Client: The residue that stands out at this site is the target's very first one, a greasy, flexible methionine in a neighborhood crowded with lysines. The target is the ACT domain-containing protein from the Bacteroidota/Chlorobiota group, and the binder is a 94-residue minibinder.
Target sequence: MANVKRLNYLKINLKDEPGSLLKIMEELKEKNISLKALWGYGKANGEAEVFAIPKDATKLKNIWASMLVEEGEVFFIKGTDKTGALLKPLKALADENINIRAIHALVVGDKYGSVIWVNSSDVDKTAKILGAK
Starting design: SEKERRARENKVYTEVVTDTLIKNGLNFFETKEEYEANFADMFEDSKSLKEAIEDVEAQLYGAIYRKDFPNLTEEKIKKIIDEITEKVKARLGQ

Modelled complex:
């Protein structure tokens, strides 16, 4: 099984306009905040939602306190990029009837990283299945 | 420096865990290089031996839960963890 971590994510909303994310990232750089992952989506209402997995969740949560709309847990998987690398974790979850709410996967070099969301009621069981503490 | 100390500790964790799991026939990965890469990533943020051990324990109990290794038992996990702990302490000067 690949390296699996149970991590916190934070979600904020921004205006869906040029420069909004840049301003946020400039503040994080100024405050020396490191992220493990960052992604976002534009929404139909002229807003955007941005998700981050911080290296220090308390520090980022304090910085984003006025913008924070959601927090929770996700599973972060890293491993060697091979055809079918996600099959083992996905099969393990399917065998236990765990519904995956969302999944992202990216390759950088010879490594892959993936973020898997499950329902909050399934987090503890998913952690056991995937071997995450 | 604290950063340099943690980097040295994480290298030791990675090497000891890799060698111990291979010795016990726990084929999590196909090559030694894959073990080392994956455990180096796992231990990157570990602040202590205790945290590194908790990550390894979680992986081993996950393997029991999934039935990845028919002969792996909780008793065997305890022995593996004790061996890793002893070897890491020896390499780091206790």
What does the starting interface look like?

Consultant: Bear in mind that the structures are modelled and that every statement about binding here is a computed forecast, not a measurement. In the model, the binder's Phe29 rests on the target's Met1. Acids on the binder face target lysines: Glu30 and Glu34 pair with Lys82, Glu44 with Lys78, and Glu54 and Asp55 with Lys133. On helix 3, Tyr65 lies against the target's Glu96 and Ile129, while the side chains of Gln59 and Arg66 hydrogen-bond to target backbone. This design is the first incumbent.

Client: Start with A37I/D55Q, one substitution on helix 2 and one on helix 3. What happens?

Consultant: Predicted affinity stays about where it was, so the incumbent stands. Asp55 forms salt bridges with the target's Lys5 and Lys133; Gln55 loses both but still lies against Lys133. Residue 37 only grazes the target's Lys111 before and after. Perhaps the remaining contact with Lys133 makes up for the lost charge, though the paired edits can't show that.

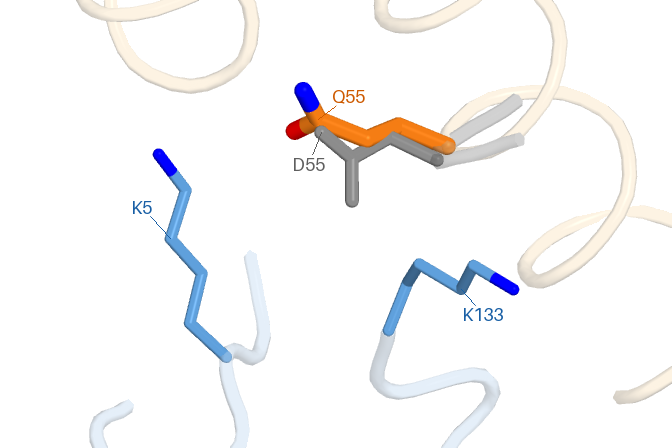
Close-up of D55Q, with the old side chain gray, the new one orange, and the target's Lys5 and Lys133 blue. Dashes in these pictures mark polar contacts in a single prediction; the description keeps to bonds found in a majority of the models.

Client: Next, Y65F alone. It removes only the hydroxyl from a helix 3 tyrosine. Does that matter?

Consultant: Not noticeably: the mutant is expected to bind about as well as the incumbent, which is kept. Tyr65 sits against the target's Glu96 and Ile129, and Phe65 covers both and reaches Lys128 as well. The likely reason is that the aromatic ring, which both residues have, does most of the work here.

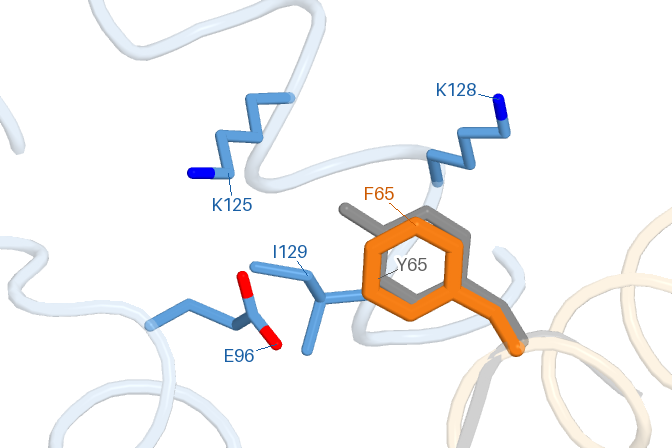
Close-up of Y65F beside the target's Glu96, Lys125, Lys128 and Ile129.

Client: Now a broader mutant, E44Q/D45E/R66L/D68W, spanning helix 2, helix 3 and the loop after it.

Consultant: This one is predicted to bind far more weakly, and the incumbent remains. In the incumbent, Glu44, Asp45 and Asp68 pair with the target's Lys78, Lys36 and Lys88, while Arg66 touches Met1 and Ile129 and hydrogen-bonds to the backbone of Ile129. For the mutant, the model finds no dependable placement, so its new contacts can't be read. Losing negative charge opposite lysines, at 44 and 68, may contribute, but the four substitutions can't be separated.

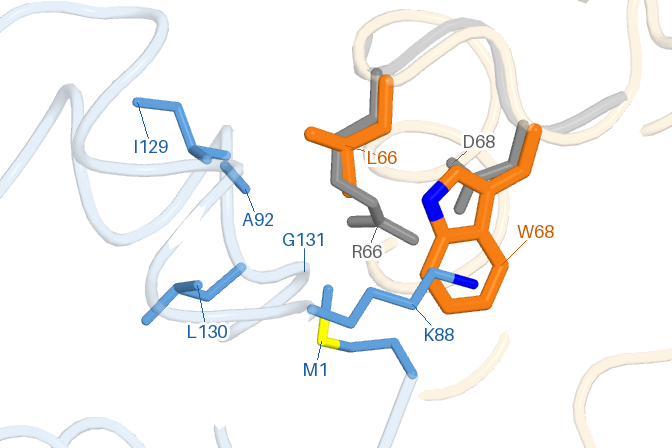
Close-up of R66L and D68W, laid onto the earlier design's pose, with the target's Met1, Lys88, Ala92, Ile129, Leu130 and Gly131.

Client: What about E34Y/A58I, which puts larger, uncharged side chains on helices 2 and 3?

Consultant: It underperforms the incumbent badly in silico and is dropped. Glu34 had a salt bridge with the target's Lys82, and the small Ala58 sat against Ala132 and Lys133. Again the mutant has no trustworthy pose. Tyrosine can't replace the charge facing Lys82, which is one plausible cause, but the bulkier residue at 58 is not ruled out.

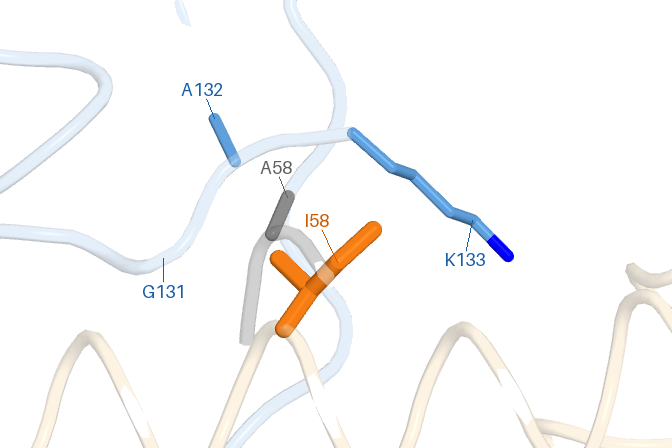
Close-up of A58I near the target's Gly131, Ala132 and Lys133.

Client: F39L is a single substitution on helix 2, from an aromatic side chain to a smaller aliphatic one. How does it fare?

Consultant: It is predicted to bind more tightly, and it becomes the incumbent. Phe39 had no lasting contact with the target, whereas Leu39 lightly touches Met1. Around it, the binder's Leu21, Phe28 and Met42 now pack against Met1 too. There are losses: Asp41 leaves Lys78, Met42 gives up its backbone hydrogen bond to Lys5, and Arg66 leaves Met1. A reasonable inference is that gathering nonpolar side chains around Met1 outweighs these.

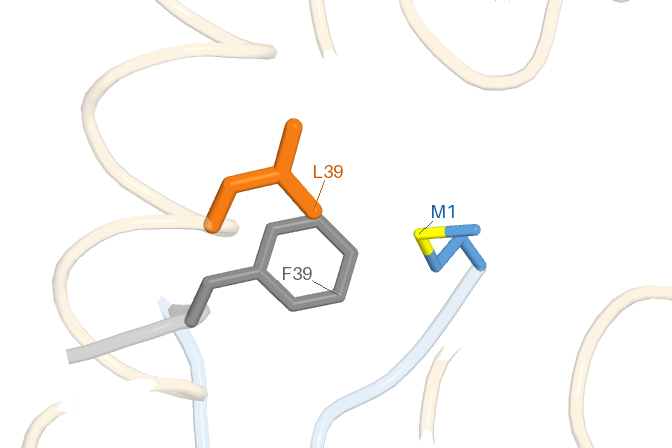
Close-up of F39L and the target's Met1.

Client: With Leu39 in place, consider D41P/Q59E/G62K/Y65F.

Consultant: Predicted affinity falls sharply, so the incumbent is unchanged. Its Gln59 lies on the target's Met1, Ala2 and Gly131, and its side chain hydrogen-bonds to the backbone of Ala2, Leu130 and Gly131. Asp41 and Gly62 make only light contacts, and Tyr65 covers Glu96 and Ile129. No reliable pose emerges for the mutant. Proline is generally a poor fit within a helix, so D41P is a suspect, but not a proven one.

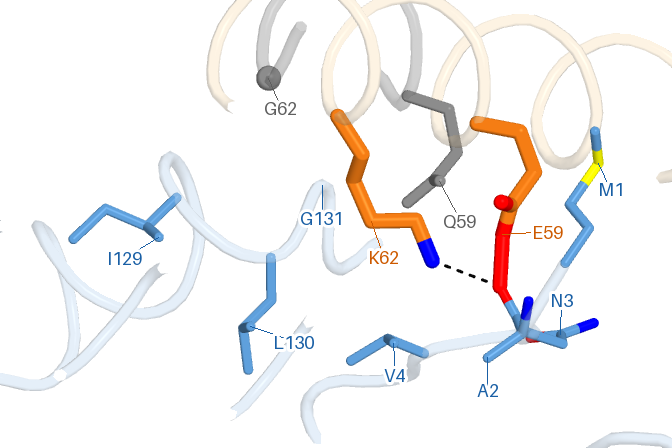
Close-up of Q59E and G62K with the target's Met1, Ala2, Asn3, Val4, Ile129, Leu130 and Gly131.

Client: And E54W/Q59I, both on helix 3?

Consultant: The pair is expected to reduce affinity greatly, and the incumbent holds. Glu54 packs against the target's Lys133 and forms a salt bridge with it; Gln59 has the contacts just described. The model can't place this mutant dependably either. Both replacements are largely nonpolar where the originals offer charge or hydrogen bonding, which probably hurts, though which one costs more is unknown.

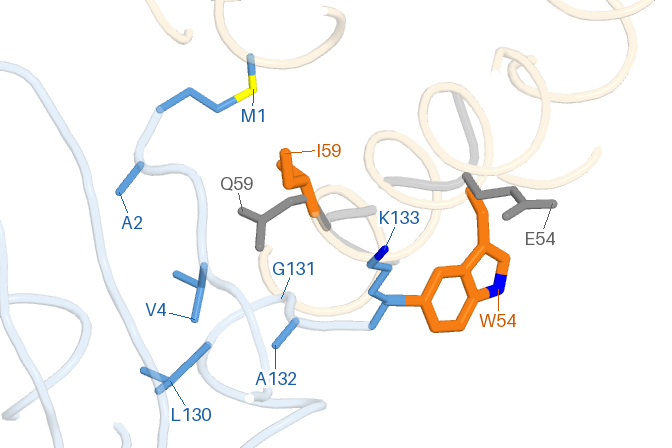
Close-up of Q59I and E54W around the target's Met1, Ala2, Val4, Leu130, Gly131, Ala132 and Lys133.

Client: N38I/G62A adds a nonpolar side chain on helix 2 and a methyl group on helix 3. What is the verdict?

Consultant: The mutant outperforms the incumbent in silico and replaces it, carrying both substitutions forward. Asn38 brushed the target's Gly79 and Thr80; Ile38 instead brushes Met1 and Asn3. Ala62 keeps Gly62's light contacts with Lys128, Ile129 and Gly131 and adds Leu130. Elsewhere, Leu39 now packs firmly on Met1 and Ala58 reaches Gly131. More nonpolar surface near Met1 may help, but the two edits are not tested apart.

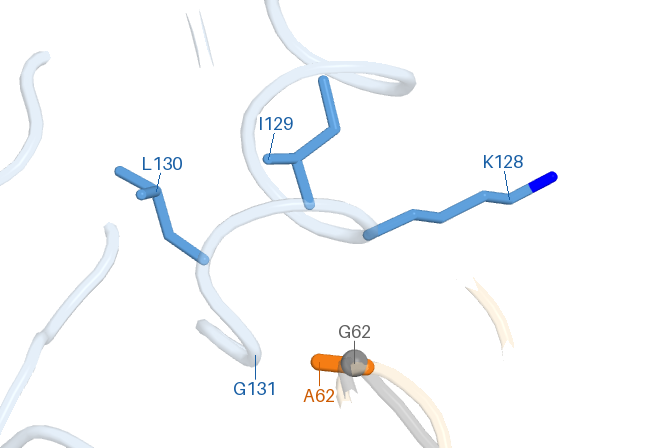
Close-up of G62A by the target's Lys128, Ile129, Leu130 and Gly131.

Client: Then T20I/D41G/I64V/I77V, spread over all four helices.

Consultant: This is predicted to bind more tightly still, so all four substitutions join the incumbent. Only residue 41 touches the target: Asp41's salt bridge with Lys111 gives way to a hydrogen bond from Gly41's backbone to Asn3. Tyr65, itself unchanged, gains a hydrogen bond to Glu96 and contact with Lys128. The contacts don't say how much the three edits away from the interface matter, so the gain belongs to the group.

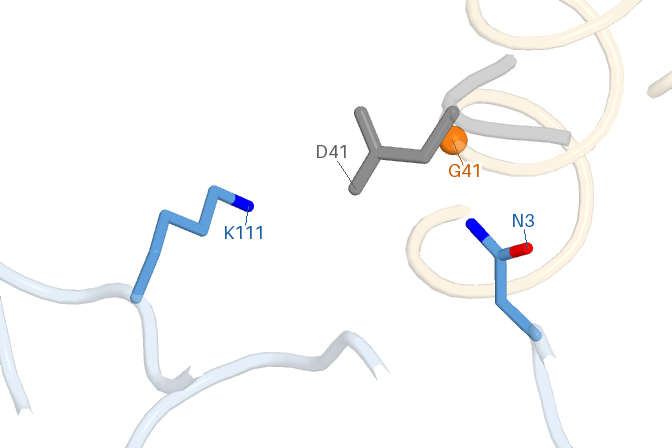
Close-up of D41G and the target's Asn3 and Lys111.

Client: G41A/E54K/V56L/A62G partly revisits those positions. Does it hold up?

Consultant: No, it is predicted to bind far more weakly, and the incumbent stays. Ala41 loses the backbone hydrogen bond to the target's Asn3. Lys54 still lies on Lys133 but has no salt bridge, and Leu56 and Gly62 make only light contacts. Ala58 also leaves Gly131, and Tyr65 loses its hydrogen bond to Glu96. New contacts from Ile38 to Ala2 and Asn3, and from Glu51 to Lys133, don't compensate. Placing lysine against lysine is a likely problem, but four edits share the result.

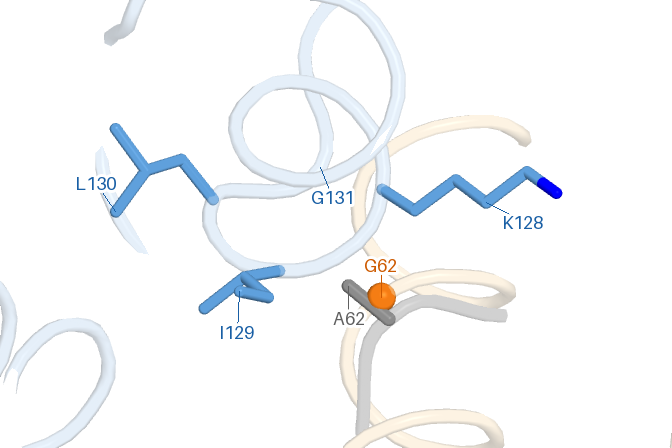
Close-up of A62G near the target's Lys128, Ile129, Leu130 and Gly131.

Client: F28V is a lone substitution in the loop between helices 1 and 2. What does it do?

Consultant: It underperforms the incumbent in silico and is not kept. Phe28 packs on the target's Met1, and its backbone hydrogen-bonds to Lys88; Val28 has no steady contact at all. Ile38 picks up Ala2, which is evidently not enough. Valine is smaller and lacks the aromatic ring, so it probably can't cover Met1 as phenylalanine does.

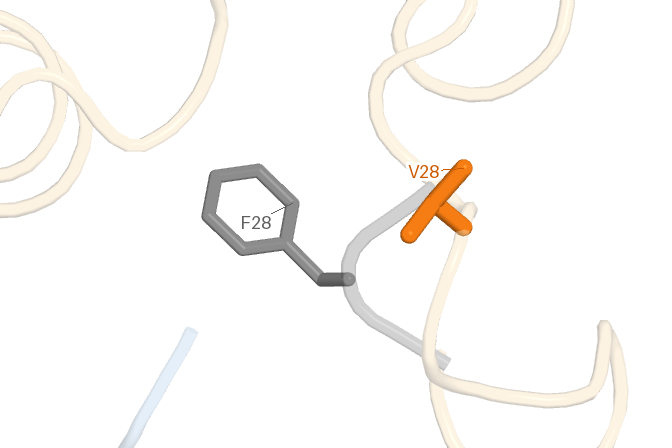
Close-up of F28V, with the old binder laid onto the new pose and no target residue close enough to be drawn.

Client: How about E34K/Y65E, which reverses one charge and introduces another?

Consultant: Affinity is expected to drop steeply, and the incumbent is retained. Lys34 trades the salt bridge with the target's Lys82 for one with Asp81. Glu65 loses everything Tyr65 had: the hydrogen bond to Glu96 and the packing on Glu96, Lys128 and Ile129. Arg66 gains contact with Ala92. A negative charge near Glu96 is a plausible source of trouble, though E34K may share the blame.

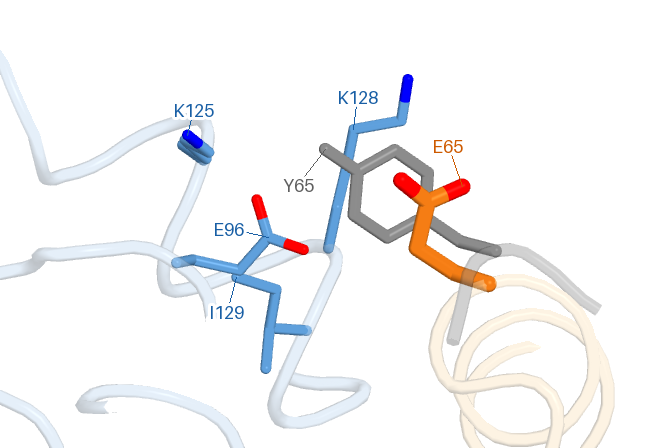
Close-up of Y65E with the target's Glu96, Lys125, Lys128 and Ile129.

Client: Next is L21M/F29W/E51Q/A58Y.

Consultant: The mutant is predicted to bind more weakly, so nothing carries over. Yet much of the interface survives: Met21 still packs on the target's Met1, and Tyr58 still meets Gly131 and Lys133. Trp29 swaps packing on Met1 for a hydrogen bond to its backbone, and Gln51 keeps a light touch on Lys133 but not on Lys5. These contacts don't clearly explain the loss, and no single edit can be blamed.

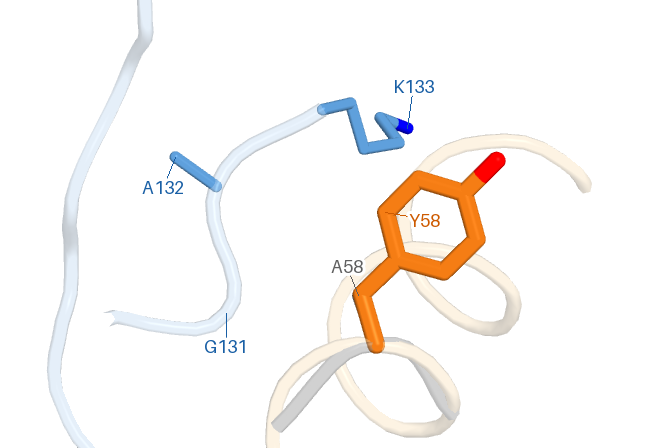
Close-up of A58Y beside the target's Gly131, Ala132 and Lys133.

Client: D55Y returns to a helix 3 position, this time alone and with an aromatic side chain.

Consultant: It is level with the incumbent in predicted affinity and is not adopted. Asp55 has a salt bridge with the target's Lys5; Tyr55 instead packs on Lys5 and Lys133. Asp45 picks up a salt bridge with Lys5, while Tyr65 loses its hydrogen bond to Glu96. Broad contact with the lysine side chains may stand in for the lost charge.

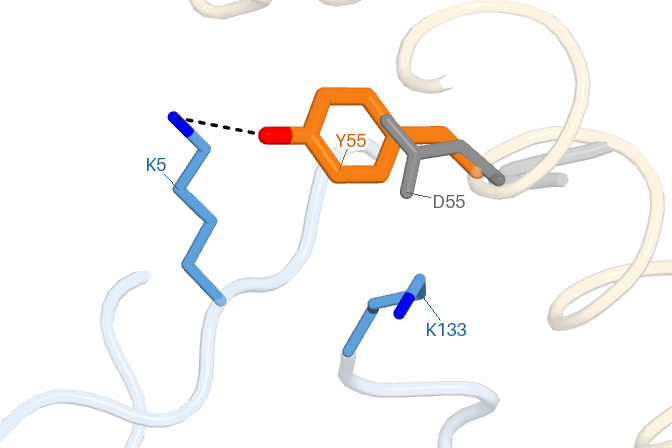
Close-up of D55Y next to the target's Lys5 and Lys133.

Client: And D45T, alone on helix 2?

Consultant: This substitution is expected to reduce affinity, leaving the incumbent in place. Thr45 keeps Asp45's hydrogen bond to the target's Asn3 and its packing on Lys78. What disappears is the salt bridge with Lys78. Since threonine is uncharged, that lost attraction is the simplest explanation.

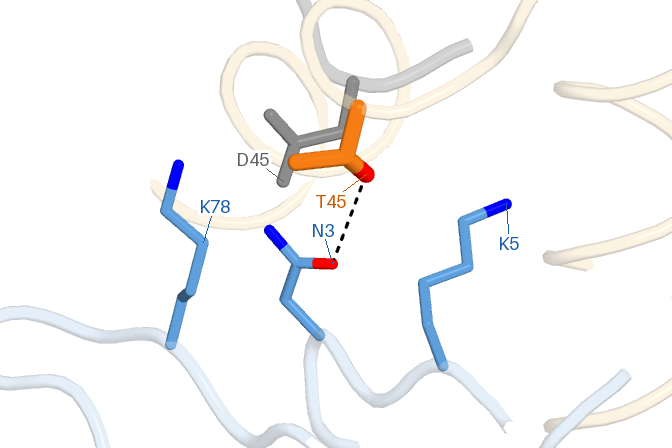
Close-up of D45T facing the target's Asn3, Lys5 and Lys78.

Client: M42L/K47E/A58S/R66N mixes mild and less mild swaps. Where does it land?

Consultant: Below the incumbent, with weaker predicted binding. Leu42 leaves the target's Met1 for Ala2 while staying on Asn3, and Ser58 keeps Gly131 but loses Lys133. Asn66 keeps the hydrogen bond to the backbone of Ile129, and residue 47 touches nothing. Nearby, Gly41 and Asp45 lose their hydrogen bonds to Asn3, and Asp55 its salt bridge with Lys5. Gains at Thr80 and Lys111 don't rescue it. The contacts don't isolate a cause.

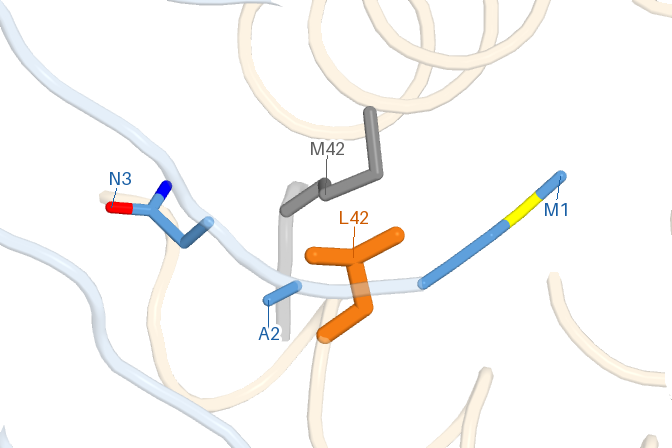
Close-up of M42L around the target's Met1, Ala2 and Asn3.

Client: Finally, G41M/Y65W, with larger side chains on helices 2 and 3.

Consultant: It is predicted to bind more weakly than the incumbent. Met41 packs on the target's Lys78, Gly79 and Lys111 but loses the backbone hydrogen bond to Asn3. Trp65 keeps Ile129 yet gives up Glu96 and Lys128. Tryptophan's extra bulk may not suit that spot, though G41M could be equally responsible.

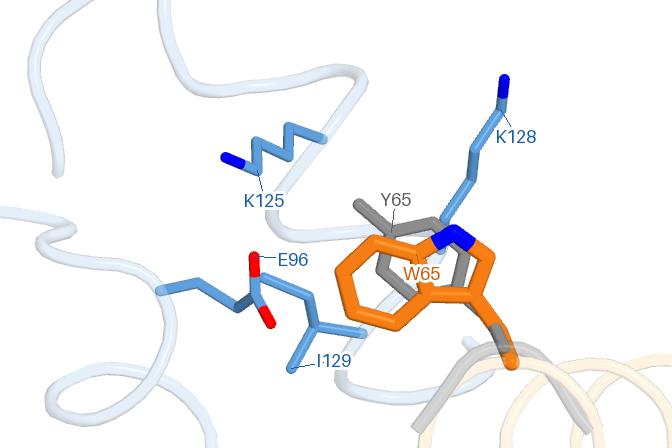
Close-up of Y65W with the target's Glu96, Lys125, Lys128 and Ile129.

Client: So which design ends up on top?

Consultant: The incumbent carrying T20I/N38I/F39L/D41G/G62A/I64V/I77V, which is predicted to bind far more tightly than the start.
Final design: SEKERRARENKVYTEVVTDILIKNGLNFFETKEEYEAILAGMFEDSKSLKEAIEDVEAQLYAAVYRKDFPNLTEEKVKKIIDEITEKVKARLGQ

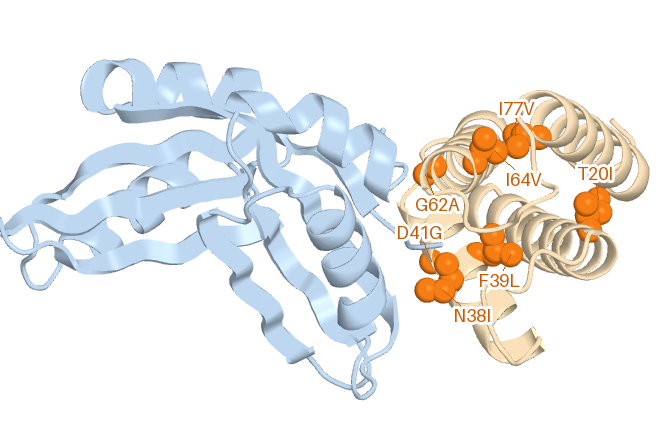
The whole final complex, with the target pale blue, the binder pale orange, and the side chains that differ from the start shown as orange spheres.

Client: What does this target want from a binder?

Consultant: The predictions favor a nonpolar cluster around the target's Met1, built from Leu21, Phe28, Phe29, Leu39 and Met42. The clearest evidence is at 39, where leucine beats phenylalanine, and at 28, where valine falls short.

Around that cluster, they favor acids facing lysines. Asp45 opposite Lys78 has the cleanest support. Glu34 opposite Lys82 and Glu54 opposite Lys133 look worth keeping, but their replacements were tested only in groups. Position 55 is more forgiving: tyrosine alone, or glutamine alongside A37I, roughly matches aspartate.

On helix 3, position 65 calls for a tyrosine- or phenylalanine-sized ring; glutamate and tryptophan both appear in weaker mutants, each with a partner edit. Gln59 and Arg66, which hydrogen-bond to target backbone, are best left alone, as is Ala58, since every mutant that changes them loses ground, always in company. Glycine at 41 goes with the backbone hydrogen bond to Asn3, and neither alanine nor methionine keeps it.

What to avoid, then, is stripping acids away from the lysines, adding positive charge beside them, or trimming the nonpolar cover over Met1.